# Designing a minibinder for a bacterial DRTGG domain-containing protein

Target, a bacterial DRTGG domain-containing protein: MKVSEIVETLDAKVFIGQDHLDLDVQSACGADLMSDVMAFVKERVVLLTGLMNPQALRTADLLDIKVIVFVRGKKPTADLIEMAEEMGMILMTTKYSMFLACGRLYEAGLKRGGIREIS

Starting minibinder: QSIEELIDFGLELFWKYKKKAKKKKLSPEEVEEVRRELIRDLQELAKGNPDFQEELEEFIKIIEEKLEELQ

In silico complex, binder last:
């Protein structure tokens, strides 16, 4: 799935990385706890999160996640946009909640996600 | 201390390492020294927080794998 398709599917506003909307993603991770994102072991991931702070960007950078979708219509600050630019990321915001955003991407064909065994 | 606060601290250490390694054209020996310092600091973080040792060791493993990719 291309990032441009994510933008259309989520009716999203792109804040940085507009020149890279042809990037492909293969899976999605929806989480507000970065410890849960760390347990997600996939390639070419879009991160959906309500956590709008530097920890989300640093977690994404560690894991080579290039695409972050903020849920619930919140706009990133200028400082977060600058940080994302330094990291080469695409930031966008959708009006949808986490459940609706993930559901819309799943219906659009982005169906791969993380699985964690019960221990 | 929560696991999220400890992860945030470790991510800051990793980010500082990356900026240091990127801004300076370090020799292979200097890069290895900075890498070793980072891993030591992360291991001390885990040792100082035994209630989260399993989670922090998993986090350190992710960072070690990332460091190998950057070389």
């Amino acid at each position: 799935m291309k990032v441009s398709e994510i933008v259309e599917t989520l009716d999203a506003k792109v804040f940085i990385g507009q020149d890279h909307l042809d990037l492909d993603v293969q899976s999605a991770c929806g989480a507000d706890l970065m410890s849960d994102v760390m347990a997600f072991v996939k390639e070419r991931v879009v991160l959906l999160t309500g956590l709008m702070n530097p920890q989300a960007l640093r977690t994404a950078d560690l894991l080579d996640i290039k695409v972050i979708v903020f849920v619930r219509g919140k706009k990133p600050t200028a400082d977060l946009i600058e940080m994302a630019e330094e990291m080469g990321m695409i930031l966008m915001t959708t009006k949808y909640s986490m459940f609706l955003a993930c559901g819309r991407l799943y219906e659009a064909g982005l169906k791969r996600g993380g699985i964690r065994e019960i221990s | 201390q929560s696991i999220e606060e400890l992860i945030d601290f470790g991510l800051e250490l990793f980010w500082k390492y990356k900026k240091k390694a990127k801004k300076k054209k370090l020799s292979p020996e200097e890069v290895e020294e900075v890498r070793r310092e980072l891993i030591r600091d992360l291991q001390e973080l885990a040792k100082g927080n035994p209630d989260f040792q399993e989670e922090l060791e998993e986090f350190i493993k992710i960072i070690e794998e990332k460091l190998e990719e950057l070389q």

All structures and binding outcomes described here were predicted by computation rather than measured.

## I3M + I7E + F14Y + I63T

The replacements I3M + I7E + F14Y + I63T sharply lowered predicted affinity, and the mutant had no reliable docked structure. In the starting binder, Ile7 lay against target Ser35 and Met38, Phe14 and Ile63 met target Leu62, and Ile3 only grazed Ser35. Placing a charge and hydroxyl groups at largely nonpolar contacts may have cost water interactions that the target could not repay.

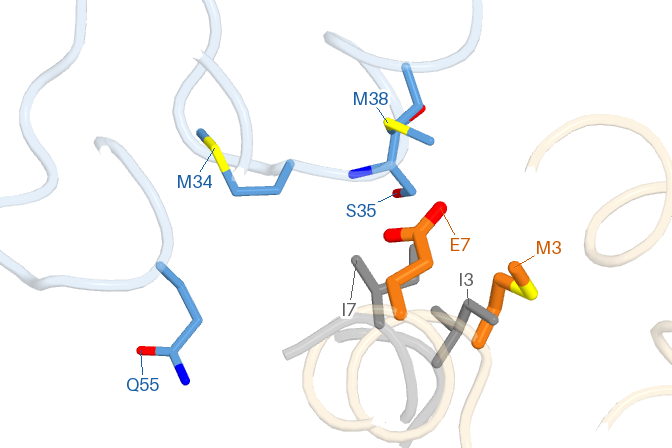
I7E and I3M near target Met34, Ser35, Met38 and Gln55, with old side chains in gray, new ones in orange and target residues in blue. Each close-up shows one of several predicted models, with close polar atoms joined by dashes; the discussion ignores those that don't recur across predictions.

## E12P + F14R + E58Q + E69Y

The mutant E12P + F14R + E58Q + E69Y fell far below the parent sequence in predicted binding, with no dependable pose. Proline lacks a backbone amide hydrogen and probably disturbed the binder's first helix, where Glu12 had rested on target Arg58. The mutant also put a charge in place of the ring on target Leu62, and removed the acids near target Arg116 and Asp64.

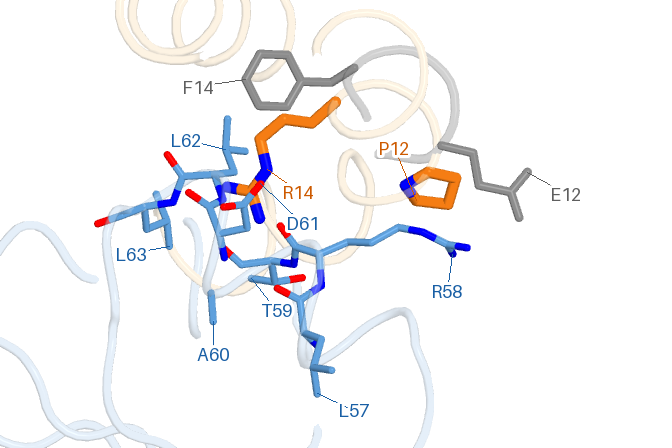
E12P and F14R, laid onto the earlier design's pose, near target Arg58, Asp61 and Leu62.

## I3M + E4S + L11K + K18F

With I3M + E4S + L11K + K18F, the binder was predicted to bind much worse and could not be placed with confidence. Its Glu4 had hydrogen-bonded to target Ser35, Gln55 and the Met34 and Ser35 backbone, a network that serine is probably too short to span. Binder Leu11, nestled among target Met38, Arg58, Thr59 and Leu62, became a positive residue beside an arginine. Phenylalanine could not reproduce the salt bridge from binder Lys18 to target Asp61.

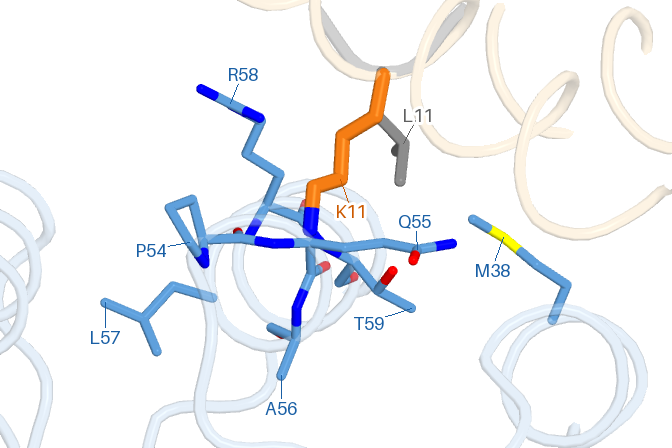
L11K, laid onto the earlier design's pose, near target Met38, Arg58 and Thr59.

## E58H + I63V

For E58H + I63V, the computed result was a gain. In the binder's third helix, Glu58 had formed a salt bridge with target Arg116, whereas His58 hydrogen-bonded to the backbone of target Met38. The smaller Val63 still touched target Leu62. A bond to the backbone may be worth more than an ion pair with a flexible loop side chain, although neither replacement was tested alone. This mutant became the parent sequence.

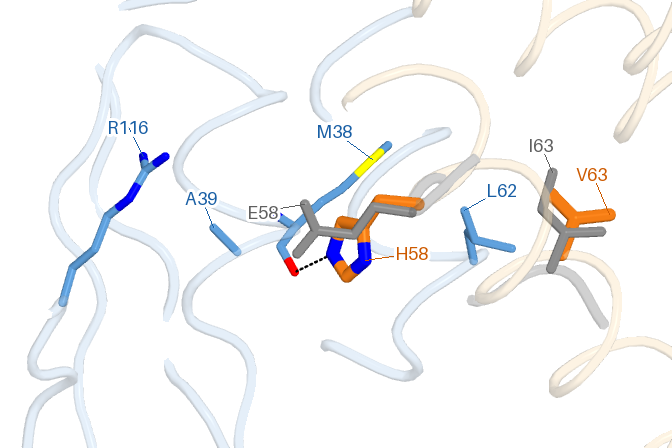
E58H and I63V with target Met38, Ala39, Leu62 and Arg116.

## I7Y + L11Y + F14M + F59Y

The predicted affinity of I7Y + L11Y + F14M + F59Y trailed that of the parent sequence by a wide margin, and no credible complex emerged. These binder positions had together covered target Met38 and Leu62. Tyrosine is larger than the residues it displaced and carries a hydroxyl that needs a partner, so crowding and buried polarity were both plausible causes.

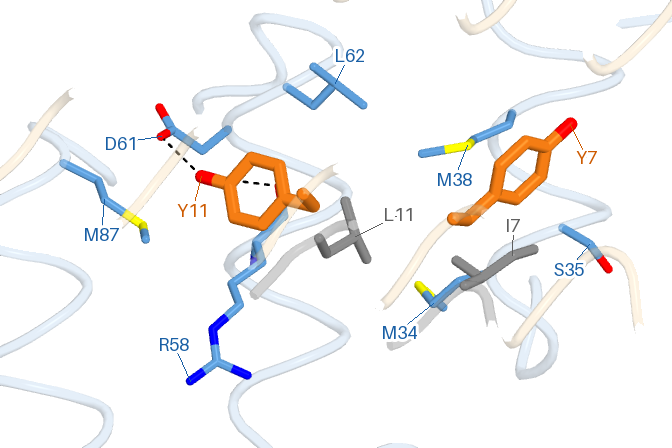
L11Y and I7Y near target Ser35, Met38, Arg58 and Leu62.

## I3T + D8E + L11M + F14N

Introducing I3T + D8E + L11M + F14N greatly reduced predicted affinity and left the pose uncertain. Binder Ile3 and Phe14, which had touched target Ser35 and Leu62 respectively, became small and polar. The other replacements were conservative, but a longer acid may not suit the salt bridge from binder Asp8 to target Arg58, and methionine lacks the branched shape of Leu11.

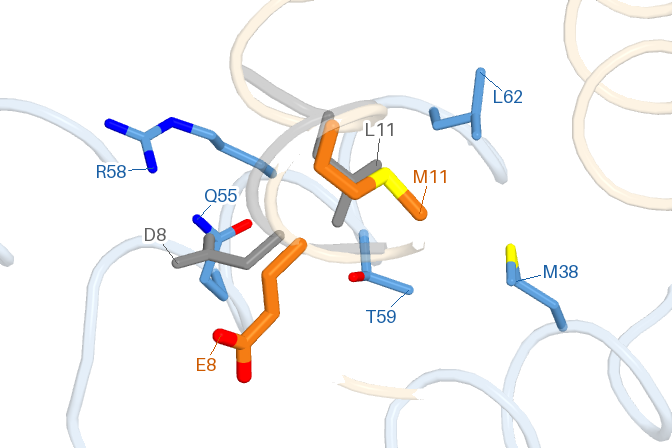
L11M and D8E with target Met38, Gln55, Arg58, Thr59 and Leu62.

## I7L + L11F + E12D + E69Q

The mutant I7L + L11F + E12D + E69Q underperformed the parent sequence in predicted binding. Binder Leu7 kept the isoleucine's contacts, but Phe11 lost target Met38, suggesting that a flat ring fitted this site less well than leucine. The shorter Asp12 gave up a salt bridge to target Arg58, and binder Asp8 no longer lay against target Gln55. Removing the like charge near target Asp64 with E69Q, and gaining a bond from binder Lys66 to the target Asp61 backbone, evidently did not compensate.

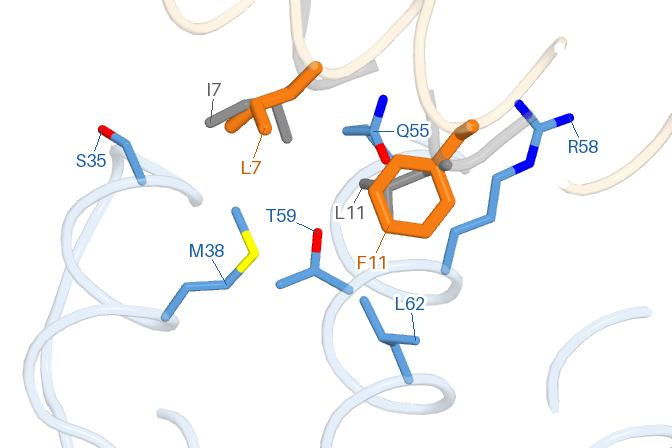
L11F and I7L with target Ser35, Met38, Arg58, Thr59 and Leu62.

## E4D + L11Q + F14Y + I62L

The E4D + L11Q + F14Y + I62L mutant was expected to bind far more weakly. Binder Asp4 retained most of the glutamate's network but lost the side-chain bond to target Gln55. Binder Gln11 hydrogen-bonded to target Thr59 while leaving Met38 and Leu62. Target Leu62 also lost binder Val63 and was only brushed by Tyr14, although the leucine from I62L preserved its predecessor's contacts. A new polar bond apparently could not make up for so much lost nonpolar packing.

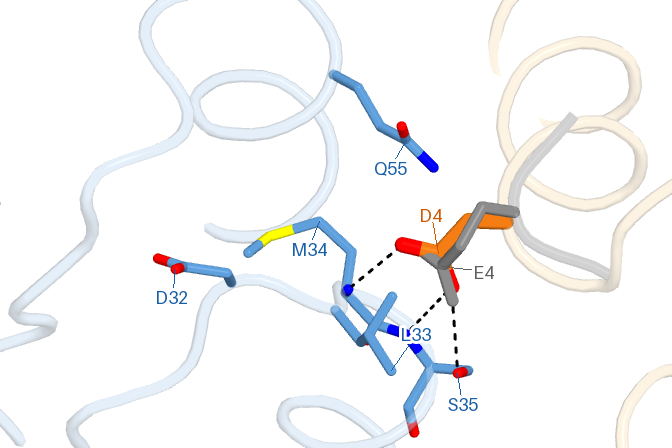
E4D with target Leu33, Met34, Ser35 and Gln55.

## I7M + E12K + K19R + K66R

The calculation for I7M + E12K + K19R + K66R showed an improvement. Binder Arg19 formed a salt bridge with target Glu86, which the lysine had scarcely reached. Binder Arg66 kept the bridge to target Asp64 and added hydrogen bonds to the backbone of target Asp61 and Leu62, as arginine's broad guanidinium group allows. Binder Met7 stayed on target Ser35 and Met38, and Trp15 gained contact with Glu86.

Binder Lys12, however, put a like charge beside target Arg58 in place of a salt bridge, so that bridge seemed dispensable. All four replacements were carried forward.

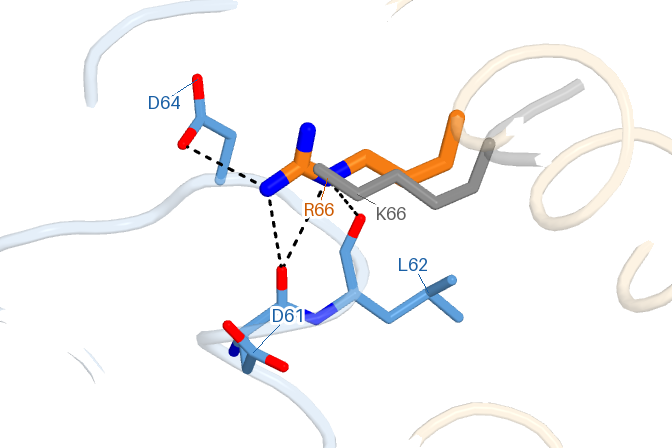
K66R with target Asp61, Leu62 and Asp64.

## E44R + I60V

The affinity predicted for E44R + I60V roughly equaled that of the parent sequence. Neither binder position, in the second and third helices respectively, touched the target consistently before or after, which probably explains why even a charge reversal was tolerated. The parent sequence was retained.

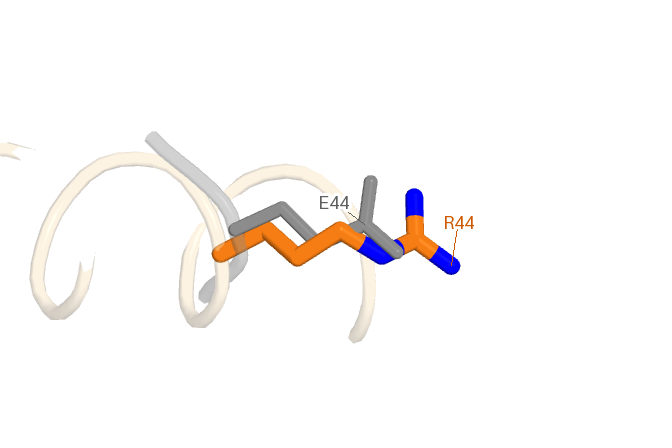
E44R, with no target residue close enough to be drawn.

## F14I + R66N

Making F14I + R66N caused a steep drop in predicted affinity. Binder Ile14 hardly reached target Leu62. Binder Asn66 still touched that leucine but lost arginine's backbone bonds and its salt bridge to target Asp64. Binder Trp15, His58 and Phe59 also lost contacts, with target Asp61, Met38 and Leu62 respectively, suggesting that the smaller side chains loosened the wider interface.

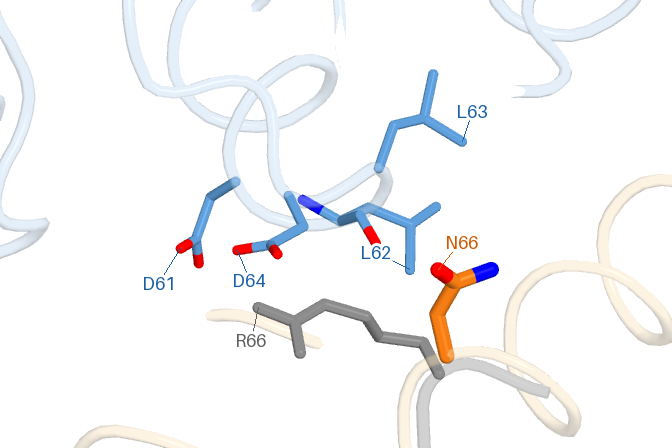
R66N with target Asp61, Leu62, Leu63 and Asp64.

## L11M + R19K + I62L + R66V

The mutant L11M + R19K + I62L + R66V ranked far beneath the parent sequence in modelled binding and gave no trustworthy pose. Valine cannot supply the side-chain bonds that binder Arg66 had made around target Asp61, Leu62 and Asp64. Position 19 reverted to lysine, which had earlier made little contact with target Glu86. Both nonpolar replacements also reshaped the binder's surface over target Met38, so no single cause could be assigned.

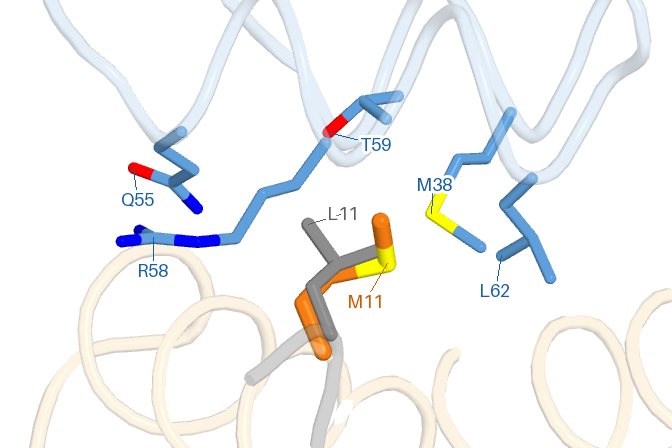
L11M with target Met38, Arg58, Thr59 and Leu62.

## E4D + K18E + F59N + R66S

With E4D + K18E + F59N + R66S, predicted binding was much poorer, and the docking was unresolved. The binder lost the positive partners of target Asp61 and Asp64, and Glu18 would probably repel Asp61. In addition, the binder's Phe59 ring over target Met38 and Leu62 gave way to a small amide, and its acid at position 4 was shortened.

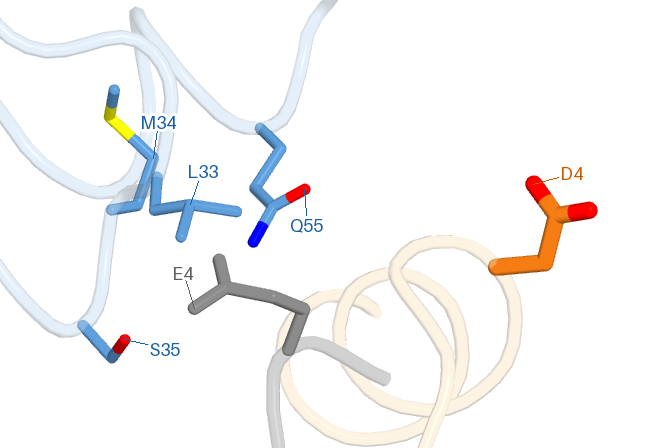
E4D, laid onto the earlier design's pose, near target Leu33, Met34, Ser35 and Gln55.

## K23R + D51Q

For K23R + D51Q, the predicted effect was about neutral. Binder Arg23 made the same salt bridge to target Glu86 as lysine had, and position 51, in a binder loop, had no lasting target contact with either residue. Arginine seemed to offer little where it added no interaction, and neither replacement was kept.

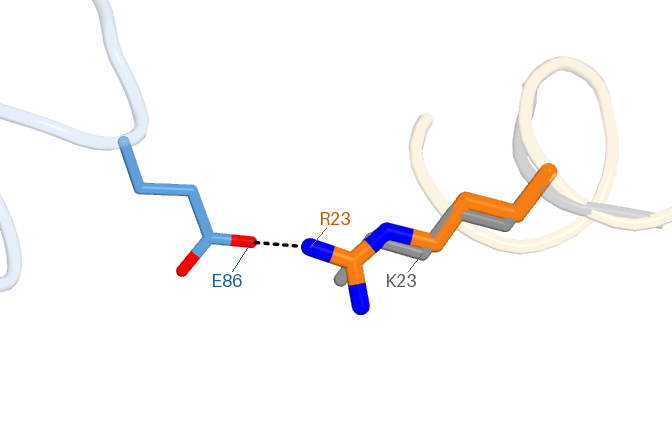
K23R with target Glu86.

## D8A + F59R

The computed affinity of D8A + F59R fell well short of that of the parent sequence, with no convincing bound arrangement. Alanine removed the binder's acid that had paired with target Arg58 and lain against Gln55. Arginine brought a charge to the spot where binder Phe59 had covered target Met38 and Leu62. Either change could have been responsible.

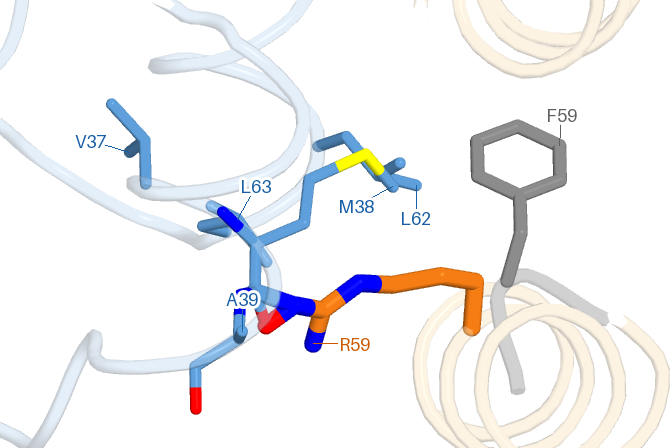
F59R near target Met38, Leu62 and Leu63.

## I3L + F14W + K18R + I62L

The replacements I3L + F14W + K18R + I62L raised predicted affinity. Binder Trp14 stayed on target Leu62 and added a hydrogen bond to Asp61, a combination suited to its large ring and indole NH. Binder Arg18 preserved the bridge to Asp61, Leu3 settled against target Ser35, and the new leucine at 62 kept target Met38 while exchanging target Leu62 for Leu63.

Binder Trp15 also gained target Arg58 and Met83, and Lys22 bonded to the target Glu86 backbone, though Glu4 packed less against Ser35. The credit could not be divided, and the whole set entered the parent sequence.

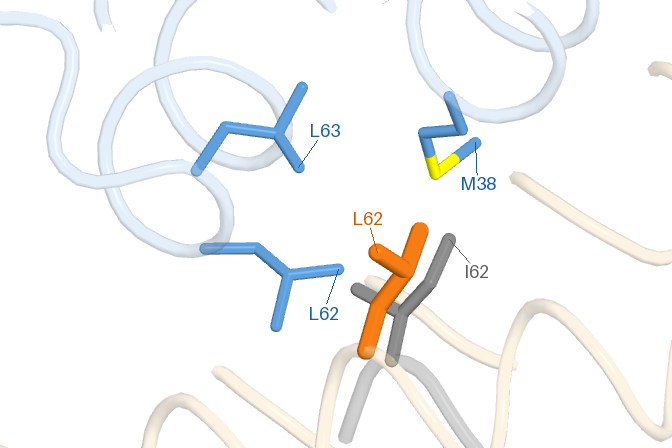
I62L with target Met38, Leu62 and Leu63.

## L3M + K23R + L62I + E69A

The mutant L3M + K23R + L62I + E69A approximately matched the parent sequence in predicted binding. Binder positions 3, 23 and 69 ended without persistent target contacts, and Ile62 shifted from target Leu63 back to Leu62. Binder Met7 gained target Met34, but Asp8 lost its bridge to Arg58, and Leu11 and His58 lost their contacts with Met38. Relief of the repulsion near target Asp64 may have offset these losses, but the contacts did not clearly explain the tie. The parent sequence stood.

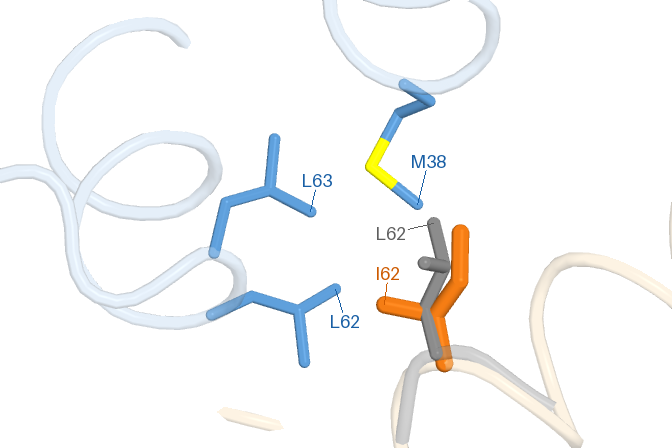
L62I with target Met38, Leu62 and Leu63.

## L11M + W14F + H58D + L62I

The L11M + W14F + H58D + L62I mutant was predicted to bind less well. Binder Met11 retained target Arg58 and Thr59 but lost Met38 and Leu62. Binder Phe14 could not hydrogen-bond to target Asp61, and Asp58 lost histidine's bond to the target Met38 backbone. Since L62I had also appeared in a neutral mutant, the other replacements were the likelier causes, and the parent sequence was unchanged.

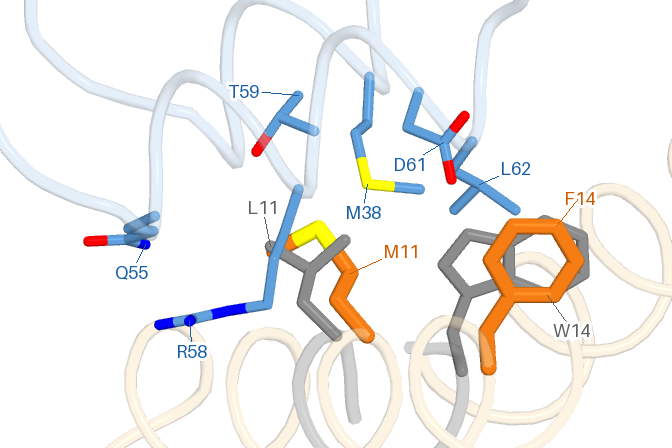
L11M and W14F with target Met38, Arg58, Thr59, Asp61 and Leu62.

## The resulting design and the target's preferences

The best design carried I3L + I7M + E12K + F14W + K18R + K19R + E58H + I62L + I63V + K66R. It had a confidently modelled interface and far better predicted binding than the starting binder.

Final minibinder: QSLEELMDFGLKLWWKYRRKAKKKKLSPEEVEEVRRELIRDLQELAKGNPDFQEELEHFIKLVEERLEELQ

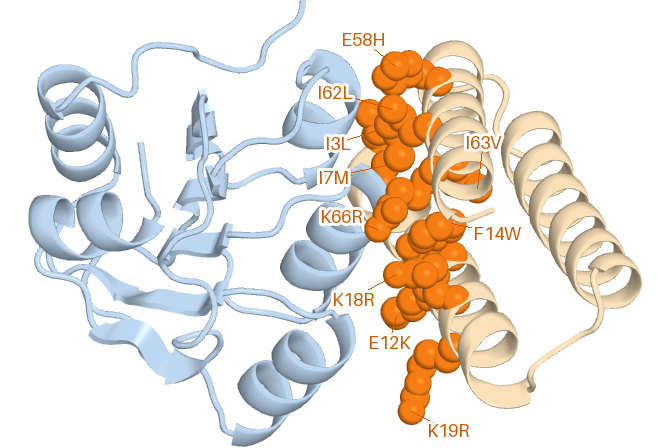
The whole final complex, with the target in pale blue, the binder in pale orange and side chains that differ from the start as orange spheres.

The predictions favored nonpolar cover over target Met38 and Leu62, supplied by the binder's Leu11 and Phe59, with methionine or isoleucine at 7, leucine or isoleucine at 62 and valine at 63. Every mutant that replaced Leu11 or Phe59 fared worse, although always in company with other replacements. Binder Trp14 linked this patch to target Asp61, and Trp15 extended the interface to target Met83, Glu86 and Met87.

Around that center, the predictions favored long positive side chains facing the target's acids: binder Arg18 at Asp61, Arg19 at Glu86 and Arg66 at Asp64 and the adjoining backbone. The best design also kept binder Glu4 at target Met34, Ser35 and Gln55, Asp8 at target Arg58, and His58 at the target Met38 backbone. Binder positions 23, 44, 51 and 60 tolerated the replacements tried. The changes to avoid, on these predictions, were charged or polar residues over the nonpolar patch, rings at binder position 11, smaller side chains at 14 and 66, an acid facing target Asp61, and proline within the first helix.